Antibody substitutions against the ubiquitin-like domain of Rhp23

The target was the ubiquitin-like domain of UV excision repair protein Rhp23 from Schizosaccharomyces pombe: MNLTFKNLQQQKFVISDVSADTKISELKEKIQTQQNYEVERQKLIYSGRILADDKTVGEYNIKEQDFIVCMVSRPKT

The starting antibody Fv, numbered sequentially along each chain, was: VH: QVQLQESGPGLVKPSETLSLTCTVSGFSVSRNNWHWVRQAPGKGLEWLGVIYPDGGTDYNTPFTSRLTISVDTSKNQFSLKLSSVTAADTAVYYCARDDLLAFGHWGQGTLVTVSS VL: EIVLTQSPDFQSVTPKEKVTITCRASQSDDLLLHWYQQKPDQSPKLLIKHLDILESGIPSRFSGSGSGTDFTLTINSLEAEDAATYYCQQNDLTTVTFGQGTKLEIK

Predicted starting complex, target first:
Amino acid sequence: MNLTFKNLQQQKFVISDVSADTKISELKEKIQTQQNYEVERQKLIYSGRILADDKTVGEYNIKEQDFIVCMVSRPKT
Amino acid sequence: QVQLQESGPGLVKPSETLSLTCTVSGFSVSRNNWHWVRQAPGKGLEWLGVIYPDGGTDYNTPFTSRLTISVDTSKNQFSLKLSSVTAADTAVYYCARDDLLAFGHWGQGTLVTVSS
Amino acid sequence: EIVLTQSPDFQSVTPKEKVTITCRASQSDDLLLHWYQQKPDQSPKLLIKHLDILESGIPSRFSGSGSGTDFTLTINSLEAEDAATYYCQQNDLTTVTFGQGTKLEIK
């Protein structure tokens, strides 16, 4: 399935070919590859909760028509 | 238009339970995080707790033993119960919607006085 | 656990002047502060979200900035209706903290 993400500036992007068995950690790696957001600085929020790295897309019952919020923290300086 | 409205008794006796309801219109209570905030007369804002779409909660540390937040999806409401109240619990109580970390929607507030 | 300390607690201000309110966090990695305005007998009103994003319907004279532990709300040309109490806030989804408030009055 294709998952749609929104950043805090309301800009959208899509990660394709995601399955219910995909771990959140794997999803963050896909986002890093496509958007250049460092995995360790990503927070993914769905249905009011931060998504845990060791859980799967299916465990959160993420629907294809919904948005996942992708927050990216600033680099440490 | 999302609107929030607090309701409940304005006077509560010491040692009893303060009980308030926030009625949500224009949006499903099951789709966001919802917060309670209070403000004692002449004082600042104090966060009490949050309820998540899955029914889970997190409470501000001083209130963990006395506070219960719950949701009633059939009435599109969420509620607050604060047990063992004292005069220190006299405040205006607000409900608020979590709009991606910021509270973009607030109820008008309801004053609760704890007095004999 | 995060304490937000605002400065000043109170300020008497002249219309059309620039006003700066600060909020300092006791610790910070990636805080996104929010700012609220509250007038007497009213609910708080969101002004600035996510550090520097102006809420819809809020005048452009309001702006937010900051990084690390130091954050600022600025009113570039004060209007009389801006006399109010201002609160900063952080929210990490499990814990919410407000600053103690800054009251602005018109000279």

All structures and effects on binding described here were computed predictions, not measurements.

1. Heavy-chain Tyr52Glu/Asp54Glu/Gly56Arg changed three residues around target Arg49: Tyr52 lay against it, Asp54 formed a salt bridge with it and Gly56 grazed it. The variant scored below the starting design, which remained the reference, the best design so far and the base for the next step. No reliable binding pose emerged, possibly because Arg49 had lost its aromatic partner and gained a positive neighbour.

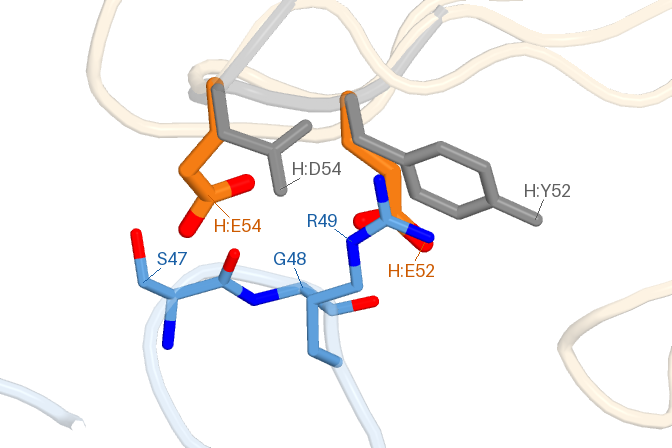
Heavy-chain Tyr52Glu/Asp54Glu near target Ser47, Gly48 and Arg49, with old side chains gray, new ones orange and target residues blue. The close-ups each come from a single predicted structure, whose polar contacts are dashed; the text goes by what most predictions agree on, which may be fewer bonds.

2. Heavy-chain Asn33Pro was combined with light-chain Asp30Phe/Ile53Glu. Asn33 had hydrogen-bonded to the backbone of target Gly48, while Asp30 rested on target Ser73 and Ile53 brushed target Leu8. Predicted binding was reduced, and the antibody could not be placed with confidence. Proline cannot donate a hydrogen bond, which may explain part of the loss.

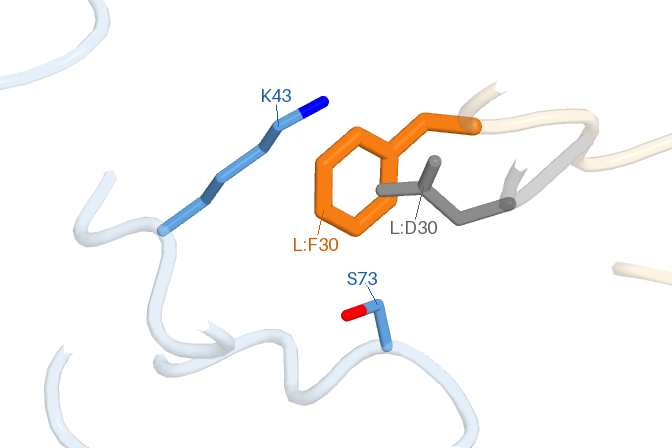
Light-chain Asp30Phe beside target Lys43 and Ser73.

3. Heavy-chain Tyr52Pro/Pro53His altered contacts with target Arg49 and Ser47, and light-chain Leu93Pro replaced a leucine lying against target Ile45 and Ile50. Predicted binding was essentially unchanged, so the reference stood. In a shifted pose, heavy-chain His53 and Asp54 hydrogen-bonded to target Ser47, and heavy-chain Asp58 formed a salt bridge with target Arg49. These gains perhaps offset weaker hydrophobic packing and the lost bond to target Gly48.

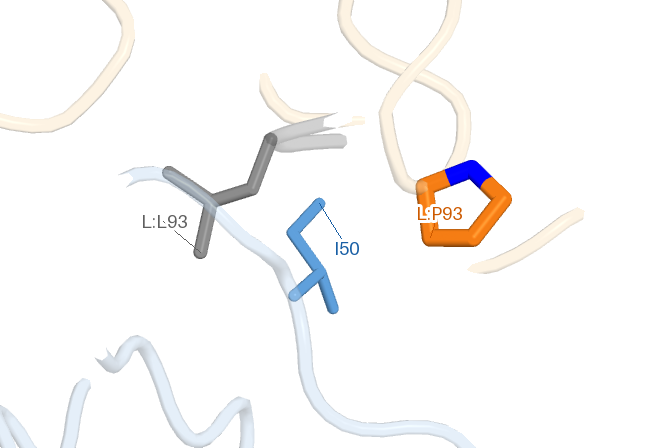
Light-chain Leu93Pro next to target Ile50.

4. Heavy-chain Tyr52Lys/Leu101Thr came with light-chain Leu32Trp/Leu93Lys. On the target, Tyr52 had contacted Arg49, Leu101 had met Met71, Leu32 had skimmed Leu8 and Met71, and Leu93 had covered Ile45 and Ile50. The result was a predicted loss, with no dependable pose. Lysines probably suited neither the positive arginine nor the isoleucines.

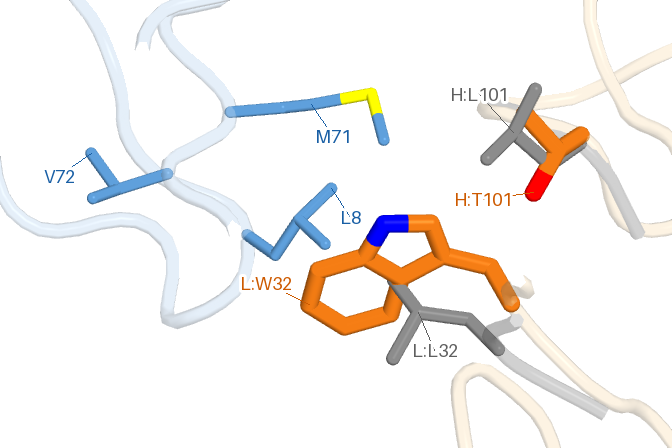
Light-chain Leu32Trp and heavy-chain Leu101Thr with target Leu8, Met71 and Val72.

5. Heavy-chain Pro53Glu, at target Ser47, accompanied light-chain Leu51Ile/Asp92Glu/Leu93Val. Leu51 had grazed target Arg74, and Asp92 had grazed target Ile50, one of Leu93's partners. The variant scored about level with the reference and was not kept. The pose moved, bringing heavy-chain Leu100 and Leu101 onto target Ile45, which may have compensated for packing lost at target Met71, Leu8 and Ile50.

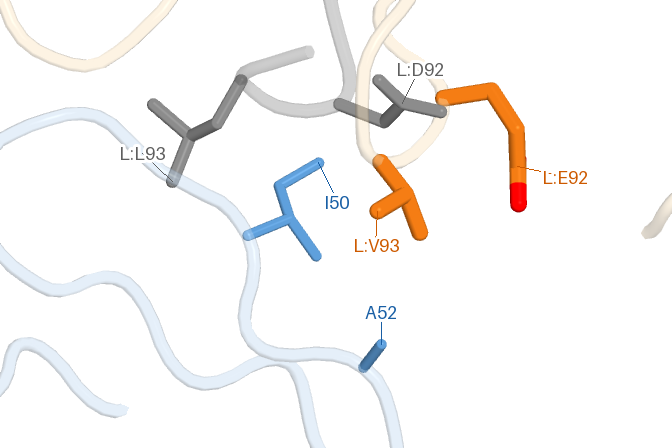
Light-chain Asp92Glu/Leu93Val near target Ile50 and Ala52.

6. Heavy-chain Pro53Glu/Gly56Gln/Leu100Ile and light-chain Leu51Lys changed the proline at target Ser47 and residues lightly touching target Arg49, Val69 and Arg74. Together they were predicted to diminish binding, and the pose was uncertain. Pro53Glu had been tolerated in step 5, so suspicion fell on the others, including a lysine near target Arg74.

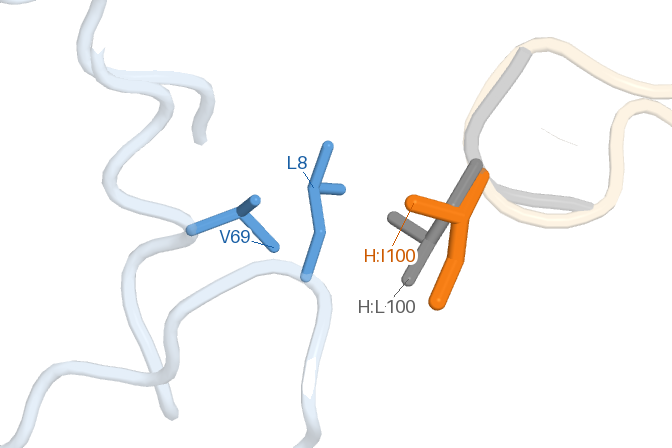
Heavy-chain Leu100Ile with target Leu8 and Val69.

7. Heavy-chain Asn33His/Leu100Arg altered residues at target Gly48 and Val69, while light-chain Asp29Gln/Asp30Tyr replaced the salt-bridge partner of target Lys76 and the neighbour of target Ser73. This set was expected to reduce affinity. No trustworthy pose was found; removing acids and adding arginine plausibly worked against a site rich in basic residues.

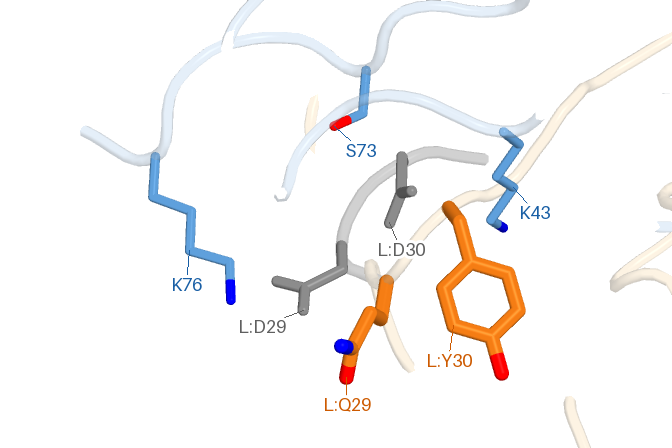
Light-chain Asp29Gln/Asp30Tyr near target Lys43, Ser73 and Lys76.

8. Heavy-chain Arg31Lys/Asn33Tyr/Tyr52Ile changed a residue without stable target contact and the two that met target Gly48 and Arg49. It scored below the reference and gave no clear pose. Tyrosine may have been too bulky to replace asparagine against the target backbone, though that substitution was not tested alone.

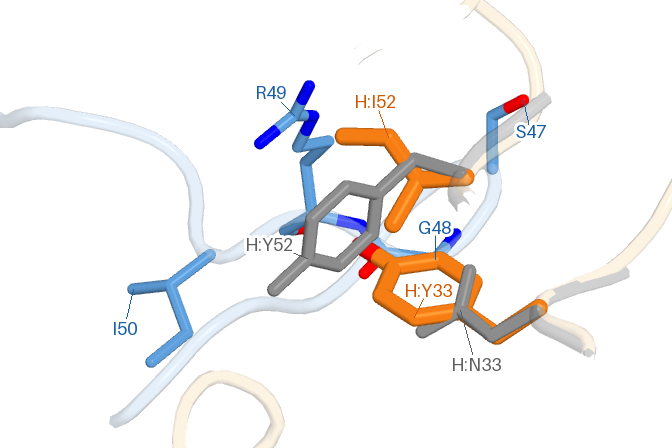
Heavy-chain Asn33Tyr/Tyr52Ile along target Ser47 to Ile50.

9. Heavy-chain Pro53Asp/Gly56Asp and light-chain Asp30Ser/Ile53Glu replaced residues beside target Ser47, Arg49, Ser73 and Leu8, respectively. Predicted binding was reduced, leaving the contacts unresolved. Extra negative charge was apparently not enough for this basic site, and glutamate may have been a poor neighbour for target Leu8.

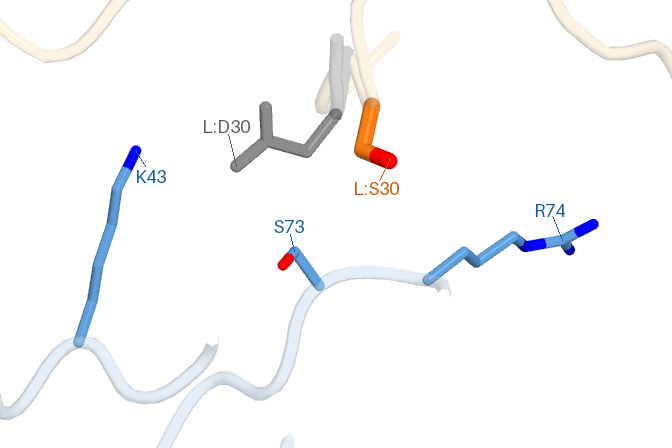
Light-chain Asp30Ser with target Lys43, Ser73 and Arg74.

10. Heavy-chain Leu101Trp enlarged the residue on target Met71, and light-chain Asp29Arg/Asp30Ile changed those at target Lys76 and Ser73. A predicted loss followed, without a reliable pose. Charge reversal opposite target Lys76 and crowding by tryptophan were both plausible causes.

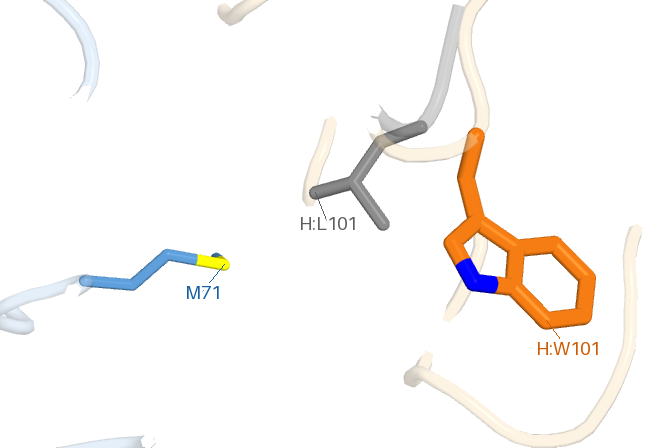
Heavy-chain Leu101Trp beside target Met71.

11. Heavy-chain Phe103Leu joined light-chain Leu51Asp/Ile53Thr/Thr95Ser. Leu51 and Ile53 had brushed target Arg74 and Leu8, while the other two had no lasting contact. Predicted binding was about the same, and the reference was retained. None of the new residues engaged the target steadily. As the pose shifted, light-chain Asp30 and His50 left target Ser73 and Leu8, suggesting that those contacts contributed little at this stage.

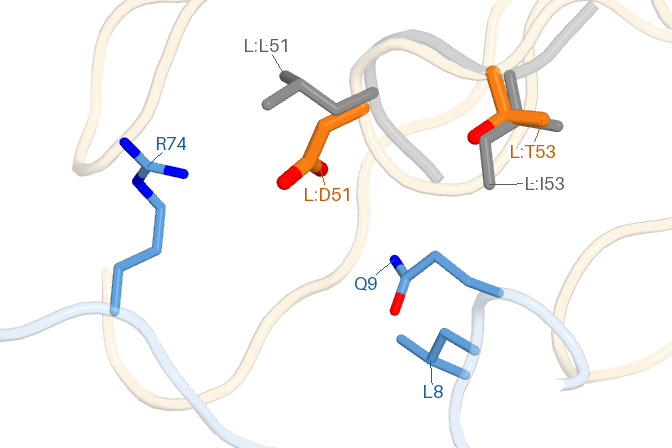
Light-chain Leu51Asp/Ile53Thr near target Leu8, Gln9 and Arg74.

12. Heavy-chain Pro53Asn, at target Ser47, was paired with light-chain Asp29Tyr/Asp30Gln/Leu93Phe, at target Lys76, Ser73 and the Ile45 and Ile50 pair. The combination was predicted to diminish binding. Its pose was doubtful, but as in steps 7 and 10, losing both light-chain acids could have contributed.

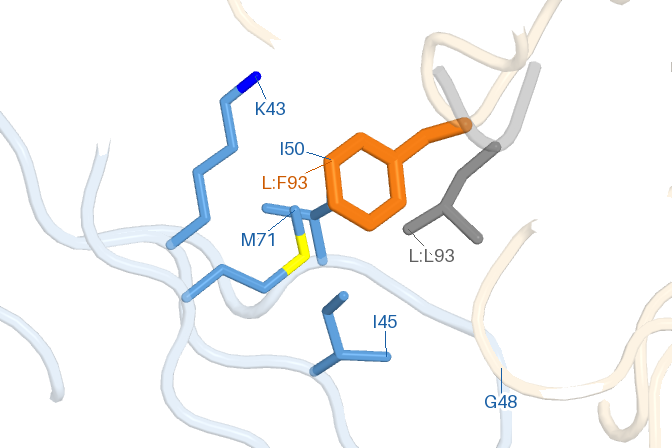
Light-chain Leu93Phe among target Ile45, Ile50 and Met71.

13. Heavy-chain Tyr52Trp and light-chain Ile53Asn/Leu93Ile changed the ring on target Arg49, a faint contact with target Leu8 and the leucine on target Ile45 and Ile50. The variant scored below the reference. With no credible pose, the contacts offered no explanation.

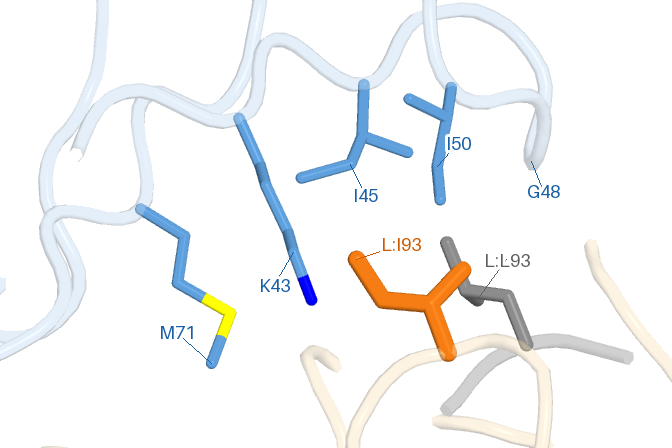
Light-chain Leu93Ile among target Ile45, Ile50 and Met71.

14. Light-chain Asp30Ser/Leu51Ile/Glu55Asp altered one residue resting on target Ser73, one grazing target Arg74 and one without steady contact. These modest substitutions were expected to reduce affinity. The complex could not be modelled confidently, and the cause remained unclear.

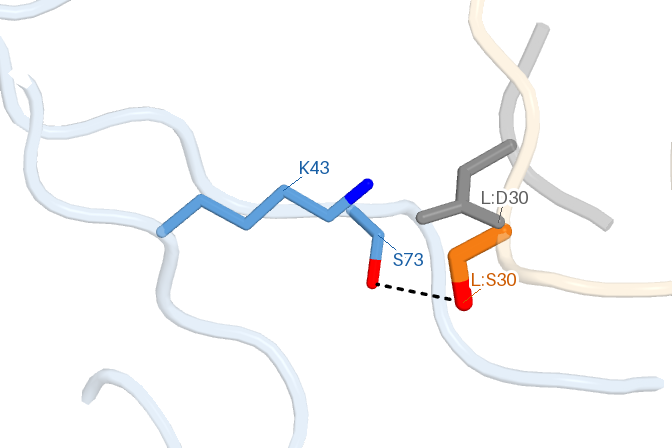
Light-chain Asp30Ser beside target Lys43 and Ser73.

15. Heavy-chain Asn32Ser was combined with light-chain Leu31Asp/Leu93Glu. Of the old residues, only Leu93 had steadily touched the target, at Ile45 and Ile50. Predicted binding was greatly improved, and this variant became the reference. In a shifted pose, light-chain Asp31 met target Ser73, and Glu93 lay against target Ile50 and Ala52. Heavy-chain Leu101 moved from target Met71 onto Ile45 and Ile50, light-chain Leu32 reached target Lys43, and heavy-chain Pro53 loosened from target Ser47. An acid near the target's basic tail and better coverage of its hydrophobic patch were likely reasons, although no single substitution could be credited.

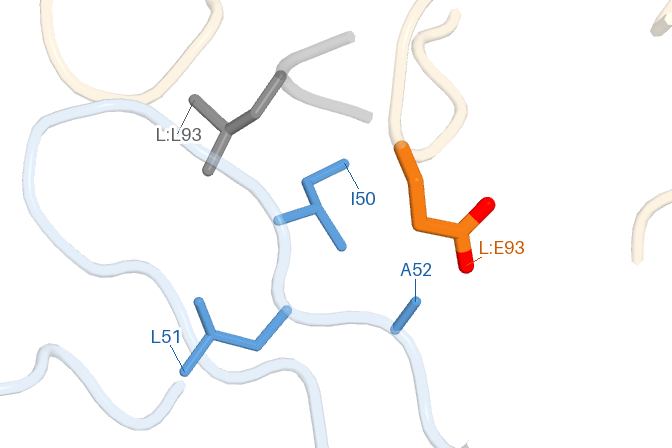
Light-chain Leu93Glu with target Ile50, Leu51 and Ala52.

16. Heavy-chain Asp54Trp came with light-chain Leu32Met/Asp92Phe/Glu93Phe. Asp54 had formed the salt bridge with target Arg49, and Leu32 had nestled against target Lys43, Ile50 and Met71. Asp92 had skimmed target Ile50, while Glu93 contacted both it and target Ala52. The variant scored far below the new reference and had no dependable pose. Exchanging three acids for large aromatics probably spoiled both charge pairing and fit.

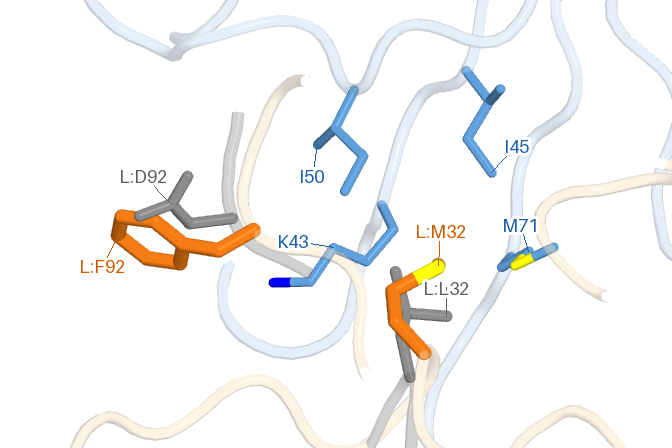
Light-chain Leu32Met/Asp92Phe near target Lys43, Ile45, Ile50 and Met71.

17. Heavy-chain Pro53Ser joined light-chain Asp30Ser/Leu32Ile/Thr95Ser. In the reference, Pro53 grazed target Ser47, Asp30 rested on target Lys43, Leu32 met target Lys43, Ile50 and Met71, and Thr95 had no stable contact. The set was predicted to boost binding and was carried forward. Ser30 and Ile32 kept their predecessors' partners, while neither Ser53 nor Ser95 engaged steadily. Heavy-chain Leu100 gained packing on target Ile45, and heavy-chain Asn33 moved its hydrogen bond from the backbone of target Gly48 to that of Ser47. Subtle repacking may explain the gain. Asp30Ser had also appeared in the predicted losses of steps 9 and 14, so it could not be called helpful by itself.

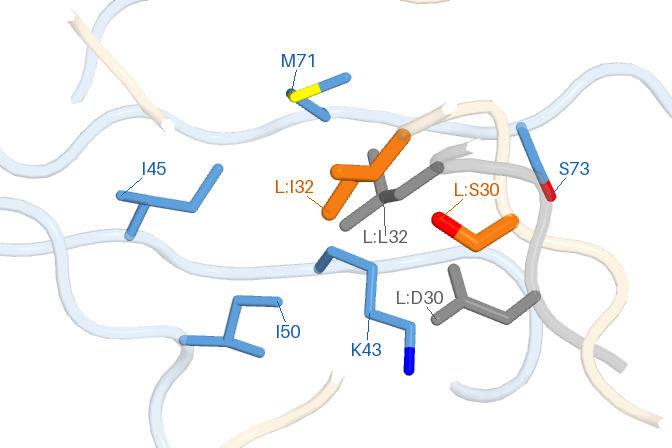
Light-chain Asp30Ser/Leu32Ile with target Lys43, Ile50, Met71 and Ser73.

The best design combined the substitutions of steps 15 and 17: heavy-chain Asn32Ser/Pro53Ser and light-chain Asp30Ser/Leu31Asp/Leu32Ile/Leu93Glu/Thr95Ser. It scored far above the start and had a confidently predicted interface.

Its sequence was: VH: QVQLQESGPGLVKPSETLSLTCTVSGFSVSRSNWHWVRQAPGKGLEWLGVIYSDGGTDYNTPFTSRLTISVDTSKNQFSLKLSSVTAADTAVYYCARDDLLAFGHWGQGTLVTVSS VL: EIVLTQSPDFQSVTPKEKVTITCRASQSDSDILHWYQQKPDQSPKLLIKHLDILESGIPSRFSGSGSGTDFTLTINSLEAEDAATYYCQQNDETSVTFGQGTKLEIK

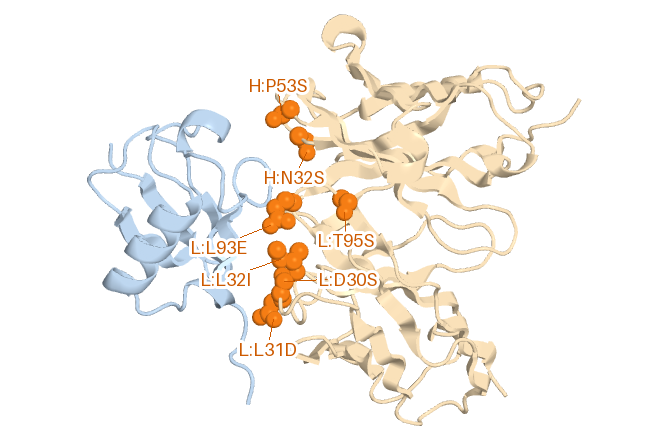
The final complex, with the target pale blue, the antibody pale orange and side chains that differ from the start as orange spheres.

The predictions favored medium-sized aliphatic side chains over the target's hydrophobic patch of Ile45, Ile50, Val69 and Met71. Heavy-chain Leu100 and Leu101 and light-chain Ile32 supplied these, while light-chain His50 and Ile53 covered target Leu8.

Around that patch, they favored well-placed acids and polar groups. Heavy-chain Asp54 and aromatic Tyr52 held target Arg49, and heavy-chain Asn33 bonded to the neighbouring backbone. Light-chain Asp31 hydrogen-bonded to the backbone of target Arg74, with which light-chain Asp52 formed a salt bridge and against which light-chain Leu51 rested. Light-chain Glu93 lay along target Ile50 and Ala52. The initial salt bridge to target Lys76 was absent from the final interface, and heavy-chain position 53 tolerated several side chains.

The predictions disfavored combinations that put positive charges near the target's basic residues, swapped interface acids for bulky aromatics, or replaced heavy-chain Asn33. Because every step changed several residues, these preferences remained inferences from groups of substitutions.